# Case Study: An Antibody Fv Against an ABM Domain-Containing Protein

The target is an ABM domain-containing protein from Oceanospirillaceae.

Target sequence: MIRVLIERNIMDGLEDIYEESVRNILQSAIQAPGFLAGESMKDASNPLRRLTLSKWRSIQDWNNWNNSNQRTELMYKIDPMLSEPEKITILEHA

Starting antibody Fv, with heavy-chain residues marked H:, light-chain residues marked L:, and each chain numbered sequentially: VH: EVKLEESGGGLVQPGGSMKLSCAASGFTFSERRMDWVRQSPEKGLEWVAEILYKGNNYAIHYAESVKGRFTVSRDDSKSSVYLQMNSLRAEDTGIYYCSGGNSEYWGQGTLVTVSA VL: QVVLTQSPGIMSASPGEKVTITCSASSSVDFMYWFQQKPGTSPKLWIYSTSKLASGVPARFRGSGSGTSYSLTISRMEAEDAATYYCQQLFYPPQTFGGGTKLEIK

Both the structures and the outcomes below are computed predictions judged at the binding interface; nothing here has been measured.

## 1. L:S49N

The mutation L:S49N exchanges one small polar residue for a slightly larger one in CDR-L2. It is expected to help. L:Ser49 rests against the target's Leu14, and L:Asn49 keeps that contact. Elsewhere, H:Tyr53 now also reaches the target's Pro85. The extra reach of asparagine may improve the fit beside Leu14, though the contacts show little direct change. L:Asn49 enters the current lead.

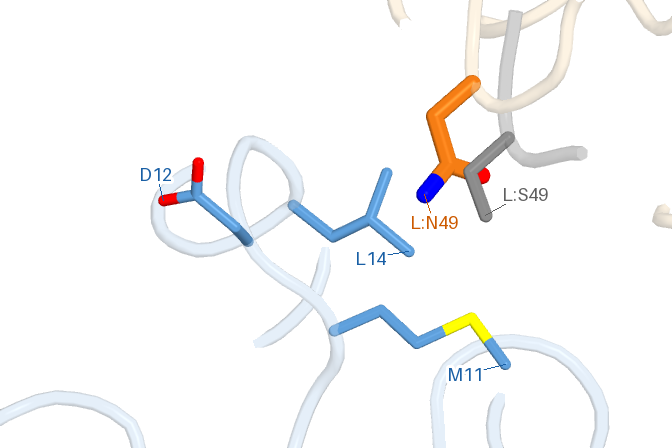
Close-up of L:S49N near the target's Met11, Asp12 and Leu14, with the old side chain in gray, the new one in orange and the target's residues in blue. These views use one predicted model apiece and draw its polar contacts as dashes; only those that persist from model to model count as bonds in the text.

## 2. L:F31V with L:Y48R

This round pairs L:F31V, in CDR-L1, with L:Y48R, in the framework beside CDR-L2. Together they are expected to help greatly. L:Phe31 lies against the target's Leu14 and Ile17, while L:Val31 only grazes them. L:Tyr48 has no steady partner on the target in the current lead, and L:Arg48 makes just a marginal contact with Met11. The contacts do not account for so large a gain, and the pair cannot be separated. Both mutations are carried forward.

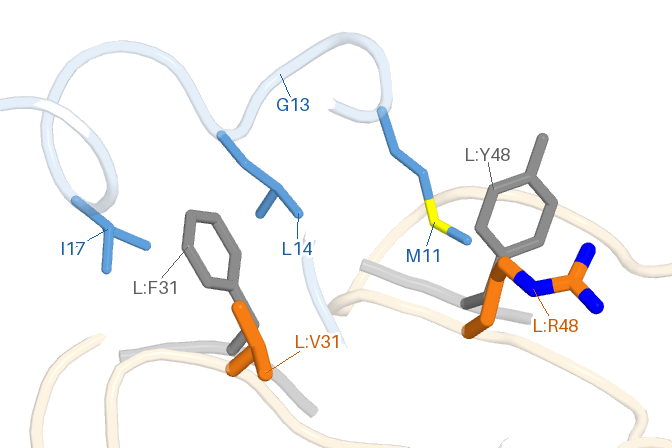
Close-up of L:F31V and L:Y48R near the target's Met11, Gly13, Leu14 and Ile17.

## 3. L:V31W

L:V31W puts a large aromatic side chain at the CDR-L1 position that now holds valine. It is expected to hurt badly. L:Val31 touches the target's Leu14 and Ile17 only lightly, whereas L:Trp31 presses on both and on Met81. Meanwhile, L:Phe91 loses its own contact with Met81. The likely problem is bulk: tryptophan gains surface for itself but seems to displace a neighbor. The current lead keeps L:Val31.

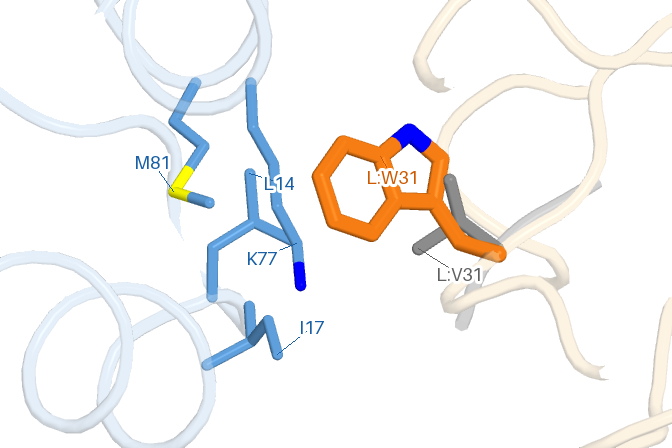
Close-up of L:V31W near the target's Leu14, Ile17, Lys77 and Met81.

## 4. L:L90I

L:L90I swaps two hydrophobic residues of equal size in CDR-L3. It is expected to make almost no difference. Leucine and isoleucine both sit against the target's Pro80, as their similar character would suggest. Small shifts appear in the heavy chain, where H:Arg33 gains a hydrogen bond to the backbone of Tyr76 and H:Asn57 loses its packing on Asn67. The current lead stays unchanged.

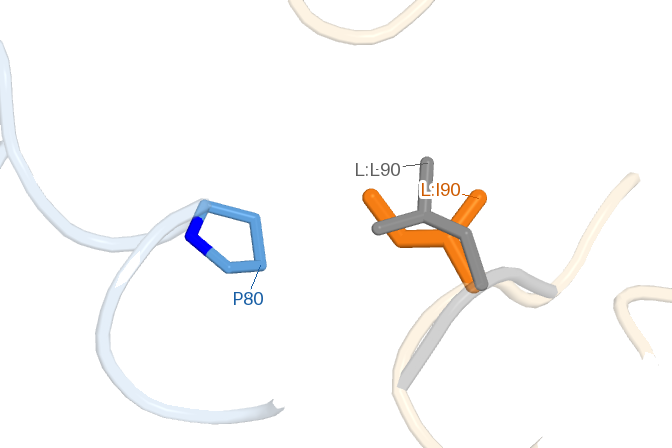
Close-up of L:L90I beside the target's Pro80.

## 5. L:V31M

L:V31M returns to CDR-L1 with a longer, flexible, nonpolar side chain. The change is expected to hurt. L:Val31 brushes the target's Leu14 and Ile17; L:Met31 makes a firmer contact with Leu14 but no longer meets Ile17. Methionine is hydrophobic, so polarity is not the obvious fault. Its greater length may simply suit this spot less well than compact valine does. L:Val31 remains in the current lead.

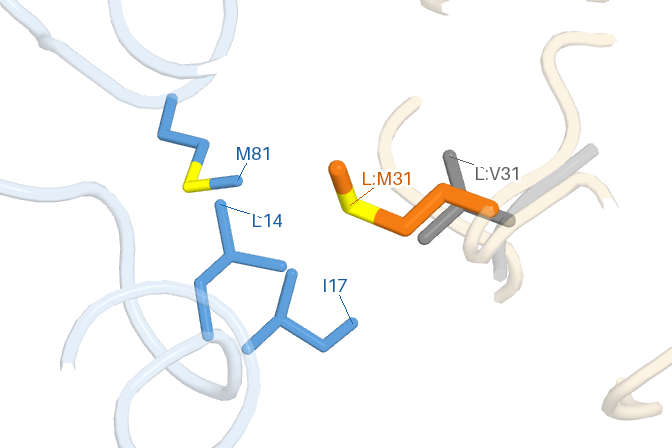
Close-up of L:V31M near the target's Leu14, Ile17 and Met81.

## 6. L:Y92E

In CDR-L3, L:Y92E replaces an aromatic residue bearing a hydroxyl with an acidic one. Predicted binding is expected to suffer. L:Tyr92 forms a hydrogen bond with the target's Lys77, and L:Glu92 forms a salt bridge with the same lysine. Opposite charges should attract, yet the exchange does not pay off in the model. One possible reason is the loss of tyrosine's broad aromatic surface. The mutation is not kept.

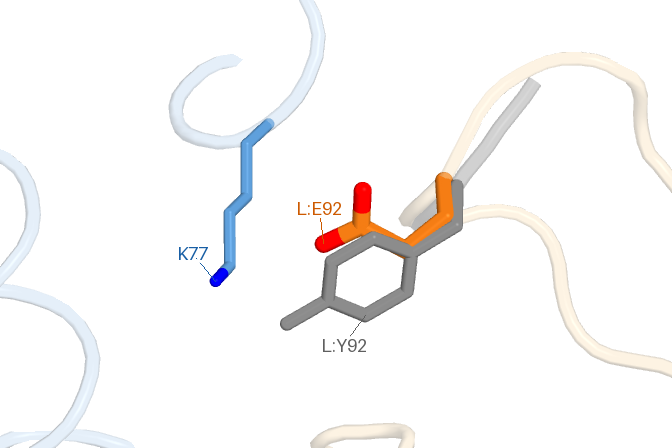
Close-up of L:Y92E beside the target's Lys77.

## 7. L:Q95S

L:Q95S shortens a polar side chain near the end of CDR-L3. It is expected to hurt, even though the residue sits at the margin of the interface. Both L:Gln95 and L:Ser95 make only slight contact with the target's Tyr76, and no other contact changes. The interface therefore offers no explanation for the loss. The current lead retains L:Gln95.

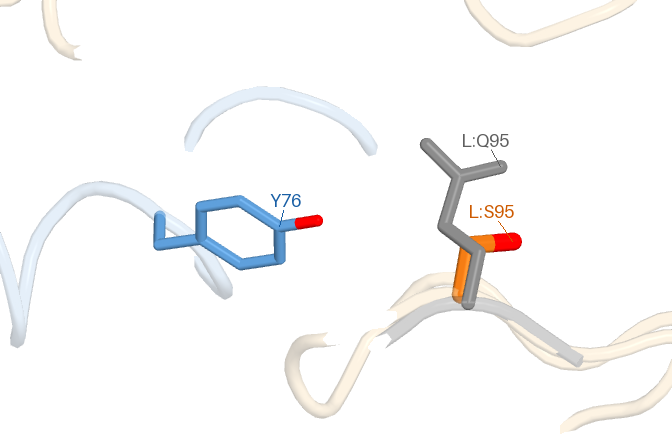
Close-up of L:Q95S near the target's Tyr76.

## 8. H:N57D

H:N57D turns a neutral amide in CDR-H2 into a negatively charged carboxylate of nearly the same size. It is expected to hurt badly. H:Asn57 hydrogen-bonds to the backbone of the target's Asn66 and to Thr72, and it packs on Asn67. H:Asp57 keeps only a faint touch on Asn67. Contacts from H:Leu52 to Tyr76 and from H:Tyr53 to Asp79 also disappear. Shape barely changes, so the swap of amide for charge is the likely cause. H:Asn57 stays.

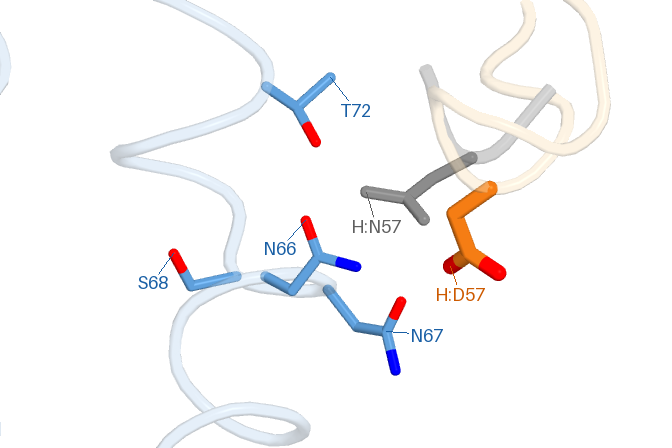
Close-up of H:N57D near the target's Asn66, Asn67, Ser68 and Thr72.

## 9. H:N56L

One position earlier in CDR-H2, H:N56L replaces a polar side chain with a hydrophobic one. This mutation is expected to help. H:Asn56 skims the target's Thr72, Met75 and Asp79, while H:Leu56 settles against Met75 and Asp79. The gain plausibly comes from pairing leucine with nonpolar Met75, a partner that asparagine is poorly suited to exploit. H:Leu56 joins the current lead.

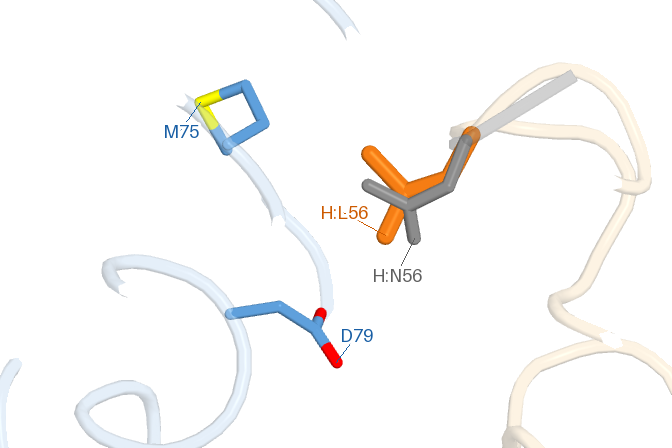
Close-up of H:N56L near the target's Met75 and Asp79.

## 10. H:N57Y with L:F91W

Two mutations arrive together: H:N57Y in CDR-H2 and L:F91W in CDR-L3, both introducing larger aromatic rings. The combination is expected to hurt badly. H:Asn57 bonds to the backbone of the target's Asn66 and to Thr72; H:Tyr57 bonds instead to Asn66 and Asn67, giving up Thr72. L:Trp91 keeps the contacts of L:Phe91 with Lys77, Pro80 and Met81. Added bulk may be to blame, but this round cannot say at which position. Neither mutation is kept.

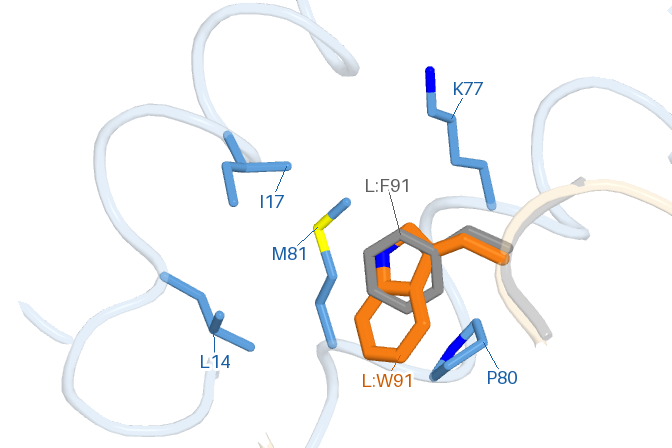
Close-up of L:F91W near the target's Leu14, Ile17, Lys77, Pro80 and Met81.

## 11. L:F91Y

L:F91Y adds a hydroxyl to the aromatic ring in CDR-L3. The result is expected to be about level with the current lead. Both L:Phe91 and L:Tyr91 pack on the target's Lys77, Pro80 and Met81. The shared ring probably preserves what matters here, and the hydroxyl gains no recorded partner. L:Phe91 stays in place.

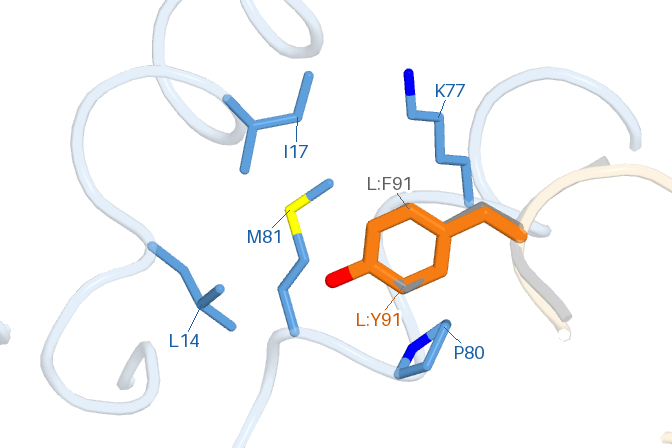
Close-up of L:F91Y near the target's Leu14, Ile17, Lys77, Pro80 and Met81.

## 12. L:F91V

L:F91V removes the ring altogether, leaving a small aliphatic side chain. It is expected to hurt. L:Phe91 covers the target's Lys77, Pro80 and Met81, but L:Val91 holds on to Lys77 alone. L:Asp30 gains packing on that lysine while L:Tyr92 loses it. Valine is hydrophobic too, so the shortfall is more likely one of size and surface. The current lead does not change.

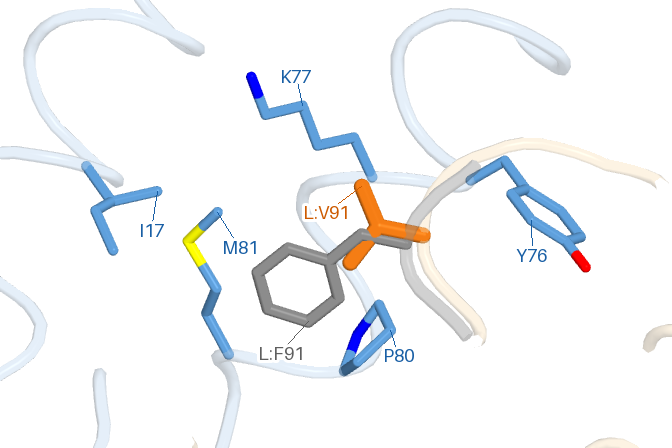
Close-up of L:F91V near the target's Ile17, Tyr76, Lys77, Pro80 and Met81.

## 13. H:Y53I

In CDR-H2, H:Y53I trades an aromatic, hydroxyl-bearing side chain for an aliphatic one. Little change is expected overall. H:Tyr53 hydrogen-bonds to the target's Asp79 and packs on Asp79 and Pro85; H:Ile53 retains only Pro85. The hydrogen bond from H:Arg33 to Tyr76 also goes. Contact with nonpolar Pro85 may offset part of these losses, since isoleucine is well suited to it. H:Tyr53 remains.

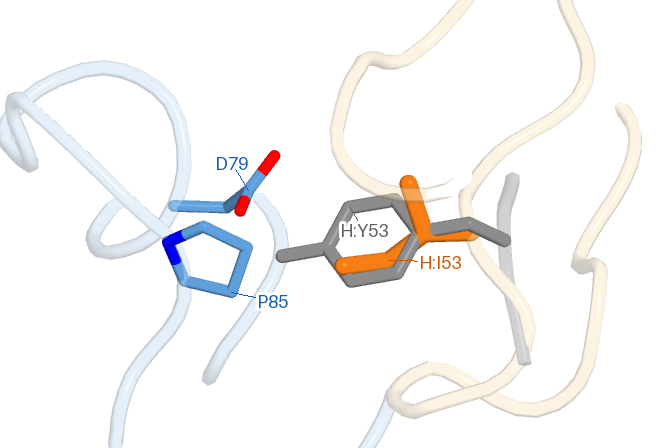
Close-up of H:Y53I near the target's Asp79 and Pro85.

## 14. H:E50S

H:E50S replaces an acidic residue in CDR-H2 with a small, neutral one. The outcome is expected to be nearly even. Both H:Glu50 and H:Ser50 hydrogen-bond to the target's Tyr76 and pack on it, so a polar group appears sufficient here, with or without charge. Around them, H:His61 gains contacts with Glu73 and H:Arg32 with Pro85, while the salt bridge from L:Asp30 to Lys77 is lost. The current lead keeps H:Glu50.

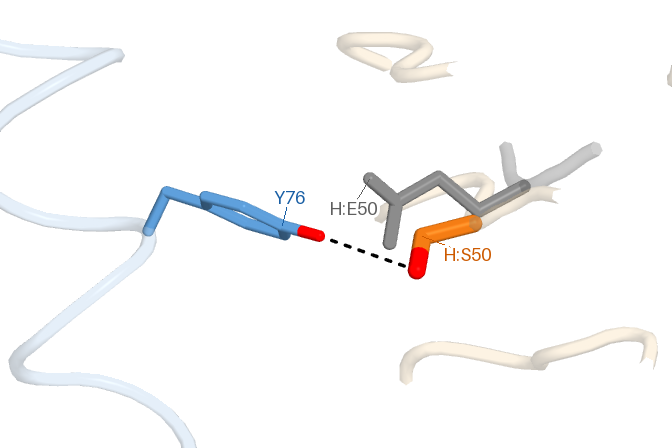
Close-up of H:E50S beside the target's Tyr76.

## 15. H:E31D with H:L52F

This round joins H:E31D, a shorter acid in CDR-H1, to H:L52F, an aromatic replacement in CDR-H2. Together they are expected to leave matters much as they were. H:Asp31 keeps the contact of H:Glu31 with the target's Pro85. H:Phe52 stays on Tyr76 and adds Asp79, but H:Arg33 loses its packing on Tyr76. Gains and losses may offset each other, though the two mutations cannot be judged singly. Neither is adopted.

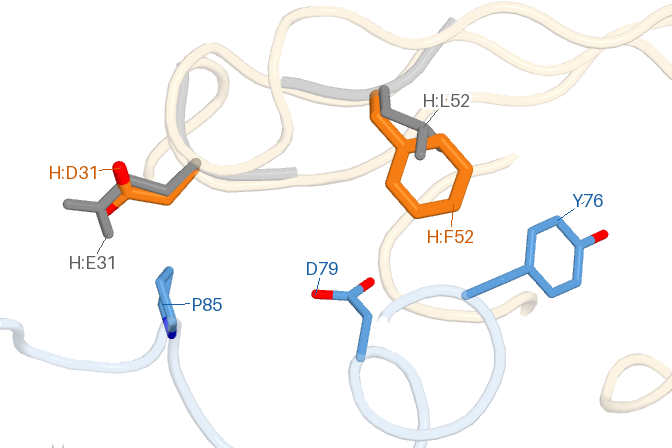
Close-up of H:L52F and H:E31D near the target's Tyr76, Asp79 and Pro85.

## 16. H:L52Y with L:Y92F

H:L52Y places a tyrosine in CDR-H2, while L:Y92F strips the hydroxyl from a tyrosine in CDR-L3. As a pair they are expected to hurt badly. H:Tyr52 adds the target's Asp79 to the Tyr76 contact of H:Leu52. L:Phe92, however, loses the hydrogen bond to Lys77 and hardly meets it. H:Arg33 also loses its contacts with Tyr76. The missing hydroxyl is a plausible contributor, but the shares are unknown. The current lead stands.

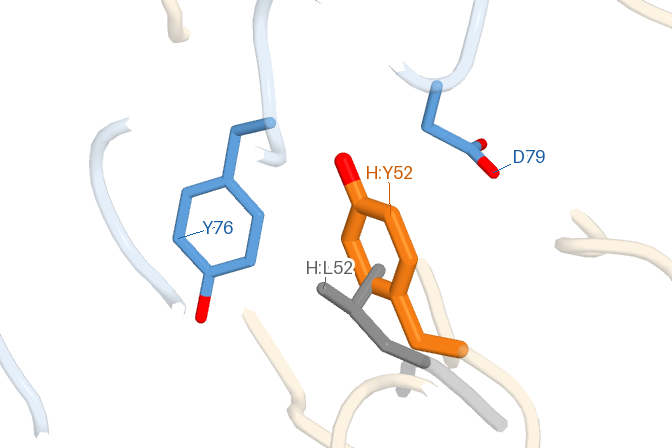
Close-up of H:L52Y near the target's Tyr76 and Asp79.

## 17. L:D30L

L:D30L exchanges an acid in CDR-L1 for a hydrophobic residue of similar size. It is expected to hurt badly. L:Asp30 packs on the target's Ile17 and forms a salt bridge with Lys77; L:Leu30 keeps Ile17 but cannot pair with the lysine's charge. L:Tyr92 loses its hydrogen bond to Lys77 as well. Leaving that positive charge without its partners is the likeliest cost. L:Asp30 is retained.

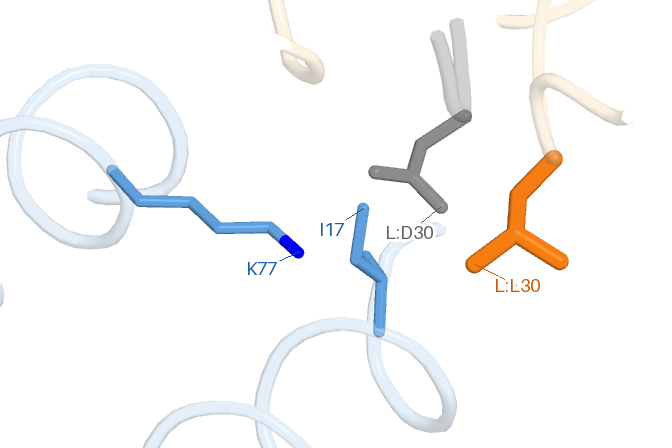
Close-up of L:D30L near the target's Ile17 and Lys77.

## The final design

The best design overall is the one reached in round 9, carrying L:S49N, L:F31V, L:Y48R and H:N56L. It is expected to be far better than the starting antibody.

Final sequence: VH: EVKLEESGGGLVQPGGSMKLSCAASGFTFSERRMDWVRQSPEKGLEWVAEILYKGLNYAIHYAESVKGRFTVSRDDSKSSVYLQMNSLRAEDTGIYYCSGGNSEYWGQGTLVTVSA VL: QVVLTQSPGIMSASPGEKVTITCSASSSVDVMYWFQQKPGTSPKLWIRNTSKLASGVPARFRGSGSGTSYSLTISRMEAEDAATYYCQQLFYPPQTFGGGTKLEIK

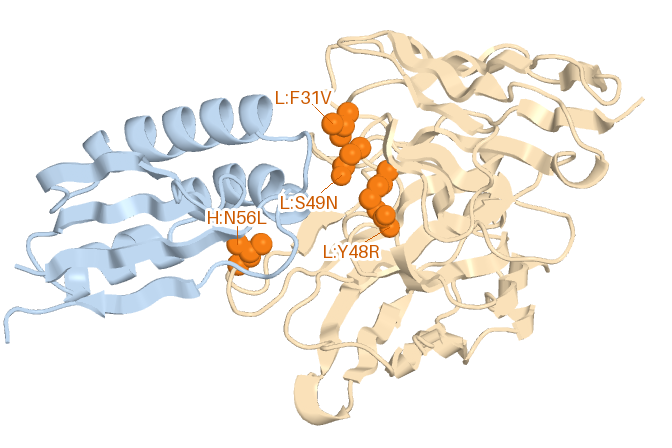
The whole final complex, with the target in pale blue, the binder in pale orange and the side chains that differ from the start shown as orange spheres.

## What this target wants from a binder

The predictions favor a polar grip on the target's Lys77. L:Asp30 supplies negative charge and L:Tyr92 a hydroxyl-bearing ring; leucine at the first position and glutamate at the second are both disfavored. Phenylalanine at L:92 is doubtful, having been tried only alongside another change.

Beside Lys77, the surface of Pro80 and Met81 suits an aromatic ring at L:91. Phenylalanine and tyrosine look equivalent, valine falls short, and tryptophan is untested alone. At L:31, valine is preferred to methionine or tryptophan, although its advantage over phenylalanine is tied to L:Y48R.

In CDR-H2, H:57 calls for asparagine's neutral amide against Asn66, Asn67 and Thr72, and aspartate should be avoided. Next to it, H:56 favors hydrophobic leucine facing Met75. Tyr76 is met by several heavy-chain residues, and H:50 tolerates either glutamate or serine there. H:53 and L:90 also accept the substitutions tried. L:Gln95 is best left alone, for reasons the contacts do not reveal.